# Mutating a nanobody against a Dietzia DUF1330 protein

The surface covered by this nanobody had two parts: a helical face, where hydrophobic side chains lay among charged ones, and a neighboring stretch of β-strand. Both belonged to the target, a DUF1330 domain-containing protein from Dietzia.

Target sequence: MTVRLCVLLWPYPGREGALLRYENRVLPLIAEHGGTVCSRDQVLRESDADPSEVQRIDFPDARALDAFMSDPRRIRLEHEREASIARTDVLRLA

Starting nanobody: QLQLVESGGGLVQPGGSLRLSCEASGFTDSDYYNYWYRQAPGKQRELVAFISTGGNIYYADSVKGRFTISRDNAKNTVYLQMNSLRPEDTAIYYCAKLVIPNRRWETYWGKGTPVTVSS

The two are predicted to dock like this:
């Protein structure tokens, strides 16, 4: 069953560039697991209440998502994620 | 009142073994990503081991072949079997659980269990 995700990302203040660098490194791994980054959009923020980035991501099934989450390259980058991204919302789409 | 509670830490001789447990409570059915981290005094916290809901496993190079992560879903418990312990394994060990997709990428942390490896 296809996994369709909408991901909303909030950087820590002053860490907007670090969020972009982290996402630039991690998102290409999605295709290696059969996923698709359908869109990646920068938000014209009105305040820190707004996310800075919105992503649409599809995986062919939950197994592919699980494989991506288990990729050692992604796991080794988790400290960079923790230092740059204050909040992530992940919505599962119908 | 999502909680993770570690146990099983202690003092052990080099070459010895310990089994850490991380019991989870308050979590419902969803995809989980379970971690063991450690932090030695004056050092950054480092990832030790990972297990996904699907059973995919990762180990840091420093512990491969000596540590084994496992999970008992019936007991809501994740284990870290630590064999052939070395003084450099001395640290506070933390379990963590990432729950996604549940509307938010949320990592929950235990309070830690200390492990000391010394003569």
């Amino acid at each position: 069953m296809t996994v369709r995700l909408c991901v909303l990302l909030w950087p820590y203040p002053g860490r907007e560039g670090a969020l972009l660098r982290y996402e630039n490194r991690v998102l290409p791994l999605i295709a290696e697991h059969g996923g698709t980054v359908c869109s990646r959009d920068q938000v014209l923020r009105e305040s820190d209440a707004d996310p800075s980035e919105v992503q649409r991501i599809d995986f062919p099934d939950a197994r592919a998502l699980d494989a991506f989450m288990s990729d050692p390259r992604r796991i080794r980058l988790e400290h960079e994620r923790e230092a740059s991204i204050a909040r992530t919302d992940v919505l599962r789409l119908a | 009142q999502l909680q993770l509670v570690e146990s099983g830490g202690g003092l052990v001789q080099p070459g010895g073994s310990l089994r850490l447990s991380c019991e989870a409570s308050g979590f419902t059915d969803s995809d989980y990503y379970n971690y063991w981290y450690r932090q030695a005094p004056g050092k950054q916290r480092e990832l030790v081991a990972f297990i996904s809901t699907g059973g995919n496993i990762y180990y840091a190079d420093s512990v491969k072949g000596r540590f084994t992560i496992s999970r008992d879903n019936a007991k809501n418990t994740v284990y870290l079997q630590m064999n052939s312990l070395r003084p450099e394994d001395t640290a506070i060990y933390y379990c963590a659980k990432l729950v996604i997709p549940n509307r938010r990428w949320e990592t929950y942390w235990g309070k830690g269990t200390p492990v000391t490896v010394s003569s």

All structures and outcomes here are a model's predictions, plausible but never checked by measurement. Residues are numbered sequentially along each chain, not by an antibody scheme.

At the start, the binder's CDR1, CDR2 and framework met the target's helices from D66 to E82, while CDR3 lay along the strand from R87 to V90. Each mutant was built on the running best and compared with it.

## 1. Y58L

Binder Y58, in CDR2, rested against target P72 and I75. So here was the deal with Y58L: it was predicted to bind the target far better.

Leucine kept the contact with P72 and gave up I75. Elsewhere, binder R103 gained target L91, and binder I100 left target M69. A compact aliphatic side chain may have fitted the proline ring more comfortably, although the contacts alone did not explain so large a gain. Y58L was carried forward.

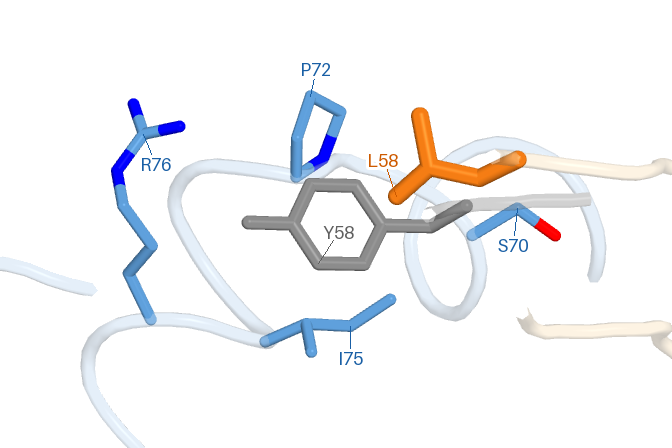
Y58L near target S70, P72, I75 and R76, with the old side chain gray, the new one orange and target residues blue. These views use one predicted model apiece and draw its polar contacts as dashes; the text counts only contacts that most of the models share.

## 2. G54F and L98Q

Binder G54, in CDR2, hydrogen-bonded to target D66 through its backbone, while L98 in CDR3 only grazed target M69 and E78. Predicted engagement of the target by this mutant intensified.

F54 kept the backbone bond and laid its ring against target A62, R63 and D66, and the backbone of binder T53 also bonded to D66. Q98 formed a hydrogen bond to target E78, which lost its bond from binder Y37 and its packing with Y35. Covering more helix and offering an amide to a carboxylate could both have helped. Both mutations were kept.

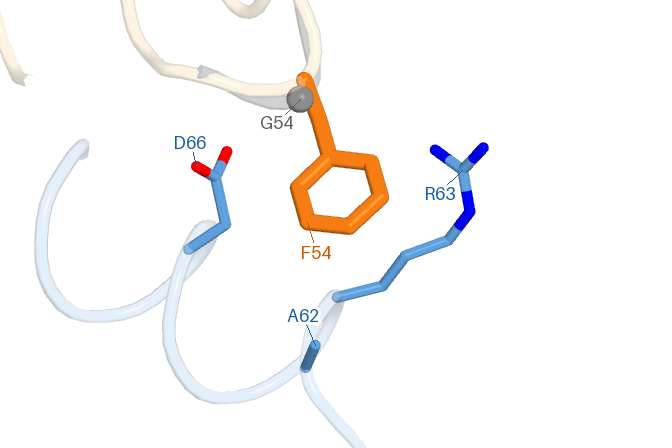
G54F beside target A62, R63 and D66.

## 3. F50W and I100F

Binder F50, in CDR2, lay against target S70 and I75, and in this comparison I100 in CDR3 touched target M69. As for F50W with I100F, the binder ended up with far worse predicted binding.

W50 added contact with target M69 and a hydrogen bond to S70, while F100 met V90. However, binder Y35 lost its hold on target R74, I75 and E78. The larger rings may have crowded the interface, though neither could be blamed individually. Neither was kept.

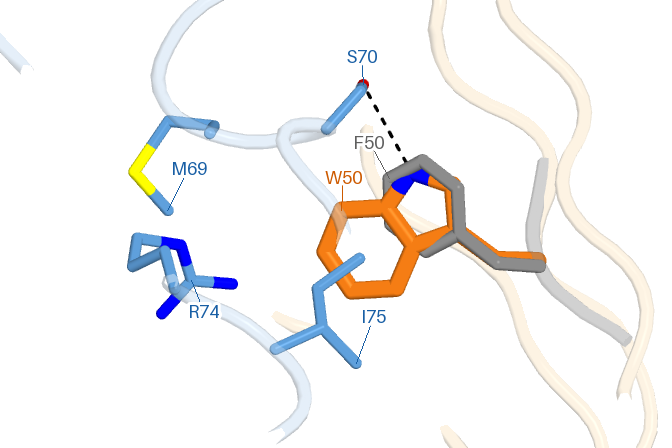
F50W among target M69, S70, R74 and I75.

## 4. Y33W

Binder Y33, in CDR1, leaned on target M69. With Y33W in place, the binder roughly matched the running best in predicted binding.

Tryptophan retained M69, reached target L65 and hydrogen-bonded to D66. The site apparently had room for a larger aromatic, but extra contacts did not amount to an advantage. Y33 stayed.

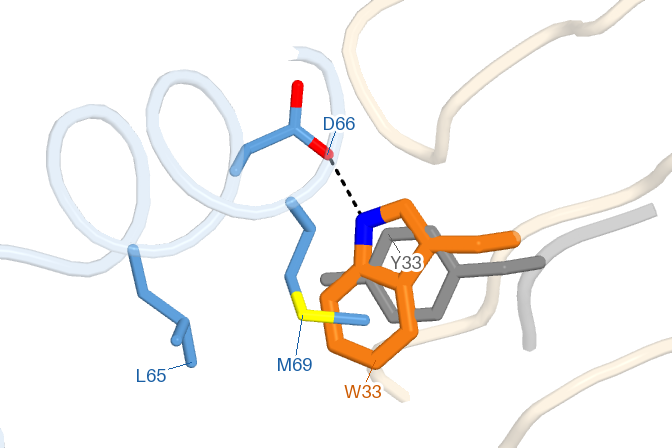
Y33W with target L65, D66 and M69.

## 5. F50D and R103L

Binder F50 covered target S70 and I75, while R103 in CDR3 paired backbone to backbone with target V90 and touched L91. The entry for this mutant was a large predicted regression from the running best.

The binder could not be placed reliably, so its new contacts were unknown. Replacing a ring with a charge beside hydrophobic I75 was a plausible cause, since burying a carboxylate is costly, but R103L could have contributed. Both were dropped.

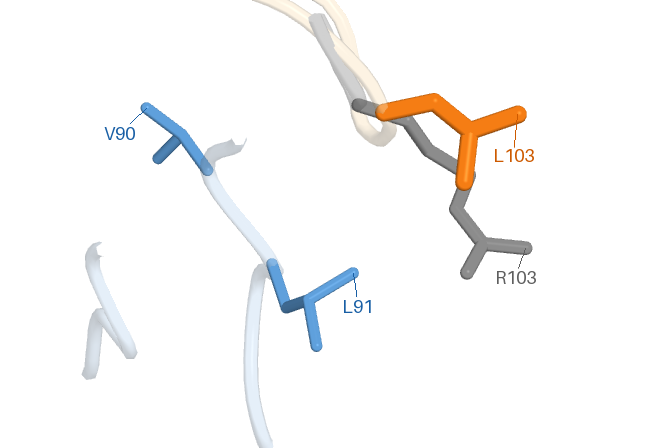
R103L with target V90 and L91.

## 6. T53I and V99G

Binder T53, in CDR2, bonded to target D66 through its backbone, and V99 in CDR3 had no consistent contact with the target. Here was the deal with this pair: the mutant was predicted to bind better.

I53 made the same backbone bond, G99 likewise had no stable partner, and binder Y35 lost its hydrogen bond to target E78. These contacts did not explain the gain; an effect on loop shape was one possibility. Both mutations joined the running best.

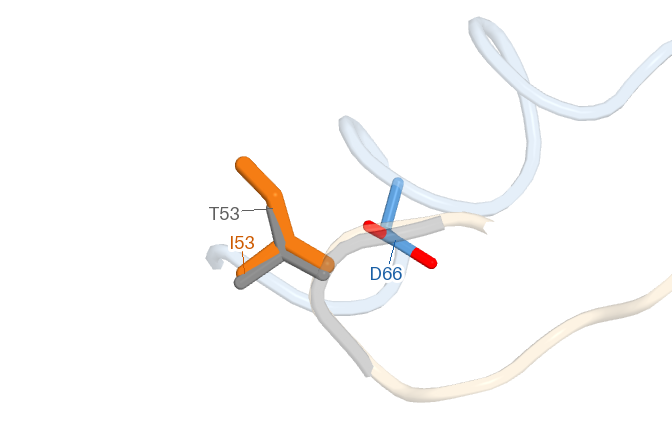
T53I next to target D66.

## 7. F54V

The ring of binder F54 spanned target A62, R63 and D66. Modelled engagement of the target by the F54V mutant waned.

Valine preserved the backbone bond and packing at D66 but reached neither A62 nor R63. Because this mutation came alone, it suggested that coverage of the helix by the side chain mattered in its own right. F54 was retained.

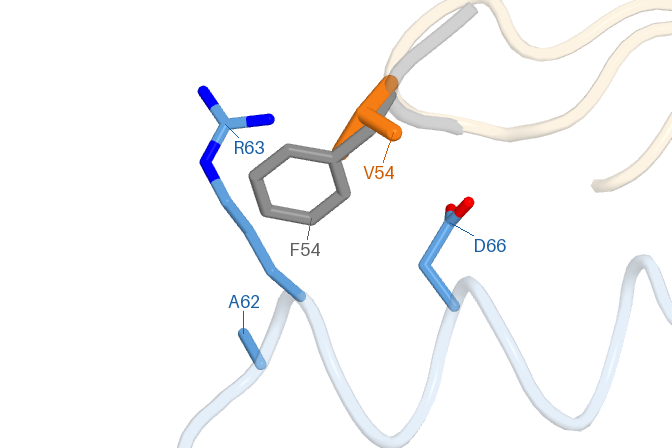
F54V alongside target A62, R63 and D66.

## 8. W105Y

Binder W105, in CDR3, nestled against target M69 and T88 and paired with the backbone of T88. As for W105Y, the binder was predicted to end up binding about as well as before.

Tyrosine preserved those interactions and also touched target R81, while binder Y33 gained packing against target D66. A smaller aromatic seemed able to do the same job. The running best kept W105.

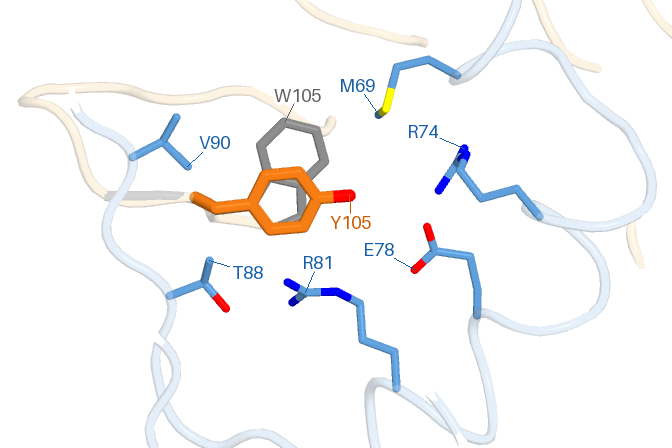
W105Y amid target M69, R74, E78, R81, T88 and V90.

## 9. S52L and L58F

In CDR2, binder S52 hydrogen-bonded to target D66, and L58 sat against target P72. With S52L and L58F in place, the binder fell far short of the running best in predicted binding.

L52 touched target D66, M69 and S70 but could not supply the hydroxyl's bond, and F58 shifted from P72 to I75. Binder Y35 and L47 both lost I75, and Y35 also lost target R74, although new contacts appeared elsewhere. Either bulkier residue might have disturbed the fit. Neither was carried forward.

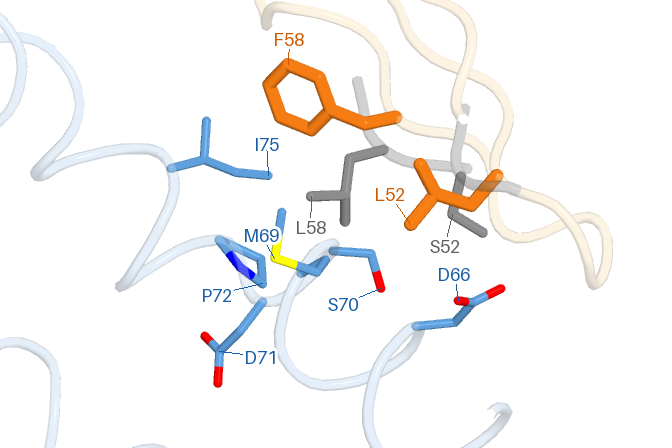
S52L and L58F with target D66, M69, S70, P72 and I75.

## 10. I53L and R103H

Binder I53 and R103 used their backbones to bond to target D66 and V90, respectively, and R103 also touched target L91. The entry for this mutant showed essentially no predicted change from the running best.

L53 and H103 reproduced all of those contacts. Main-chain hydrogen bonds can survive a change of side chain, which probably accounted for the tolerance. The running best stood.

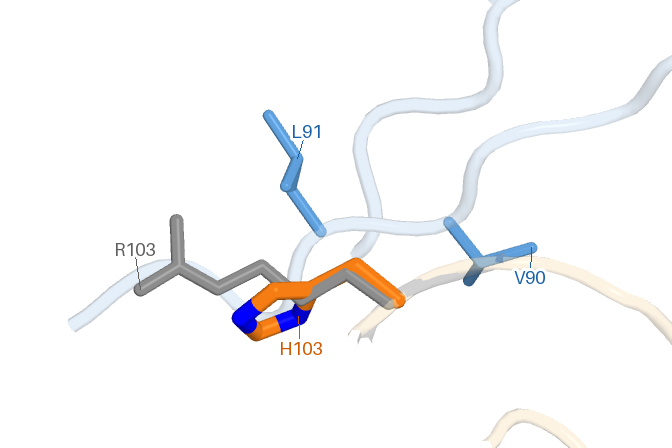
R103H beside target V90 and L91.

## 11. S52Y

Binder S52 offered its small hydroxyl to target D66. The deal with S52Y was that it was predicted to bind far worse.

Tyrosine still hydrogen-bonded to D66 and also pressed against it, but its neighbors suffered. Binder I53 lost its backbone bond to D66, and F54 came away from target A62 and R63. The ring probably wedged CDR2 off the helix, so preserving the hydroxyl was not enough. S52 stayed.

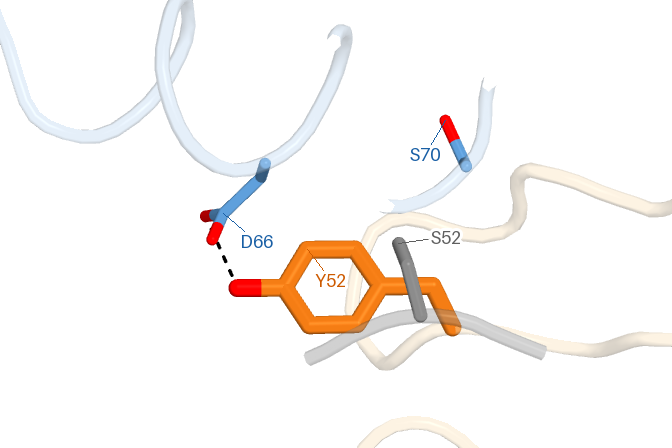
S52Y near target D66 and S70.

## 12. F54M and R103N

Binder F54 covered target A62, R63 and D66, while R103 met target V90 and L91. Computed engagement of the target by this mutant persisted almost unchanged.

Methionine lost A62 but retained R63, D66 and the backbone bond. N103 kept the strand contacts, and binder W105 gained target R81. A long hydrophobic side chain seemed a better substitute for phenylalanine than valine had been, though the second mutation blurred that comparison. Neither was adopted.

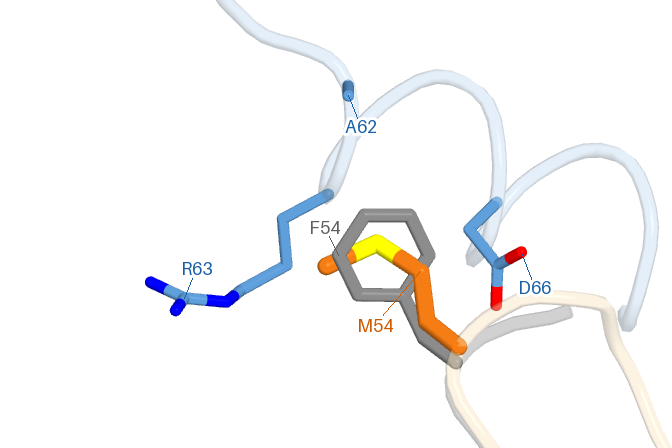
F54M with target A62, R63 and D66.

## 13. F54S and Q98L

Binder F54 lay across target A62, R63 and D66, and Q98 hydrogen-bonded to target E78. As for F54S with Q98L, the binder ended up binding far worse in the model.

Serine bonded to D66 without covering the helix, and L98 scarcely reached target M69 and E78. Binder Y35 exchanged target I75 for E78. This roughly undid the second mutant, and the loss probably reflected the missing ring, the missing amide or both. F54 and Q98 remained.

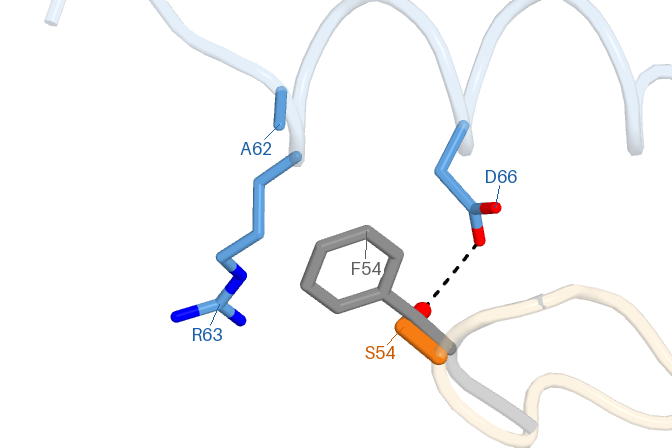
F54S near target A62, R63 and D66.

## 14. W105P

Binder W105 combined packing against target M69 and T88 with a backbone bond to T88. With W105P in place, the binder was predicted to underperform the running best by a wide margin.

Proline made no lasting contact with the target. Binder Q98 also lost target E78, and binder I100 lost a contact with target V90. Unlike tyrosine, proline has neither an aromatic ring nor a backbone NH, and its rigidity may have distorted CDR3. It was rejected.

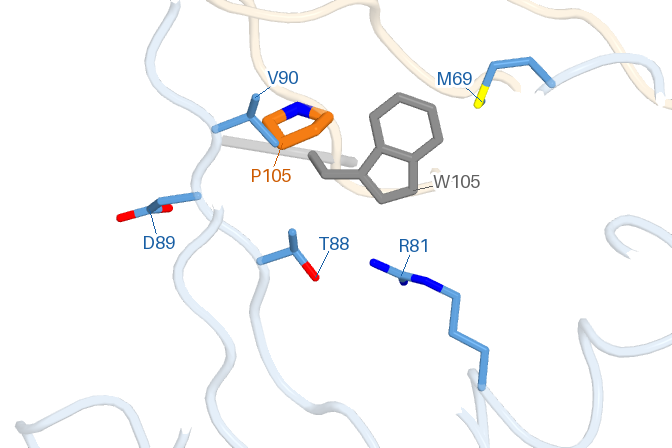
W105P with target M69, R81, T88, D89 and V90.

## 15. F54D and R103I

Binder F54 rested on target A62, R63 and D66, while R103 ran beside target V90 and L91. This mutant's entry was a steep regression from the running best in predicted binding.

The backbone bonds survived, but D54 abandoned A62 and R63 and put a negative charge close to target D66. I103 lost L91, binder Y35 lost target I75, and the salt bridge from binder R45 to target E82 disappeared. Charge repulsion was a likely contributor, though it was not tested alone. Both mutations were discarded.

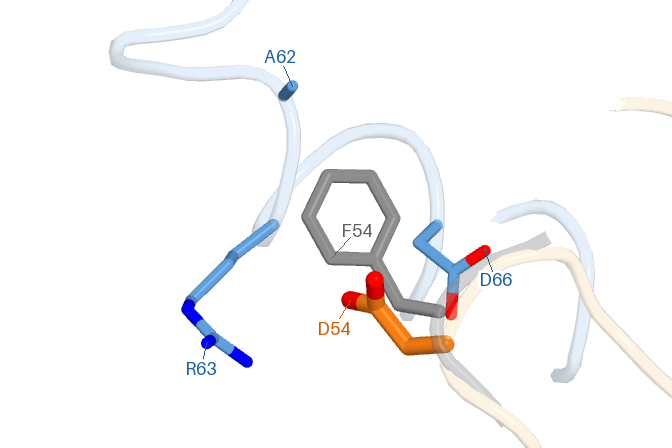
F54D beside target A62, R63 and D66.

## 16. Y35D and S52A

Binder Y35, in CDR1, hydrogen-bonded to target R74 and touched I75, while S52 bonded to target D66. So here was the deal with this mutant: its predicted binding was far worse.

D35 found no steady partner, not even positively charged R74, and A52 only brushed D66. Binder N56 and Q98 lost their bonds to target D66 and E78. New framework contacts with target E78 and H79 hinted that the binder had shifted, for which either mutation could have been responsible. Neither was kept.

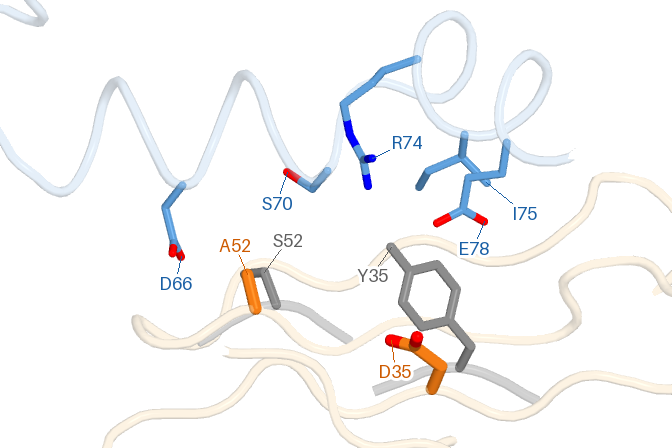
Y35D and S52A with target D66, S70, R74, I75 and E78.

## The resulting design

The overall best was mutant 6, carrying T53I, G54F, Y58L, L98Q and V99G. It was predicted to bind far better than the start, and its interface was modelled with confidence.

Final nanobody: QLQLVESGGGLVQPGGSLRLSCEASGFTDSDYYNYWYRQAPGKQRELVAFISIFGNILYADSVKGRFTISRDNAKNTVYLQMNSLRPEDTAIYYCAKQGIPNRRWETYWGKGTPVTVSS

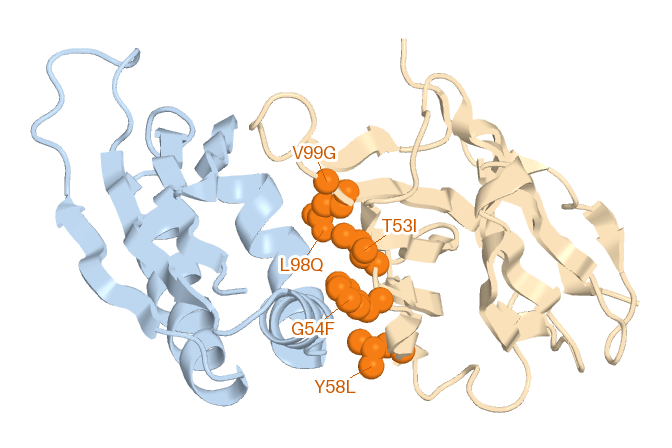
The whole final complex, with the target pale blue, the binder pale orange and side chains that differ from the start as orange spheres.

## What this target wants from a binder

Around target D66, the predictions favored hydrogen bonds from a small S52, from Y33 and N56, and from the backbone at binder positions 53 and 54. Position 54 did best with a hydrophobic side chain long enough to reach target R63, such as phenylalanine or perhaps methionine. Further along the helices, the favored design placed L58 on target P72 and gathered Y35, L47 and F50 around target I75. Binder Q98 bonded to target E78, and R45 paired with target E82.

Along the strand, the predictions favored backbone pairing from binder positions 103 and 105 to target V90 and T88, with binder R104 forming a salt bridge to target D89. Position 103 appeared to accept arginine, histidine or asparagine, while 105, like 33, accepted tyrosine or tryptophan.

The clearest things to avoid were tyrosine at binder positions 52 and 58, valine at 54 and proline at 105. On the less certain evidence of paired mutations, the predictions also disfavored aspartate at 35, 50 or 54, tryptophan at 50, and leucine or alanine at 52.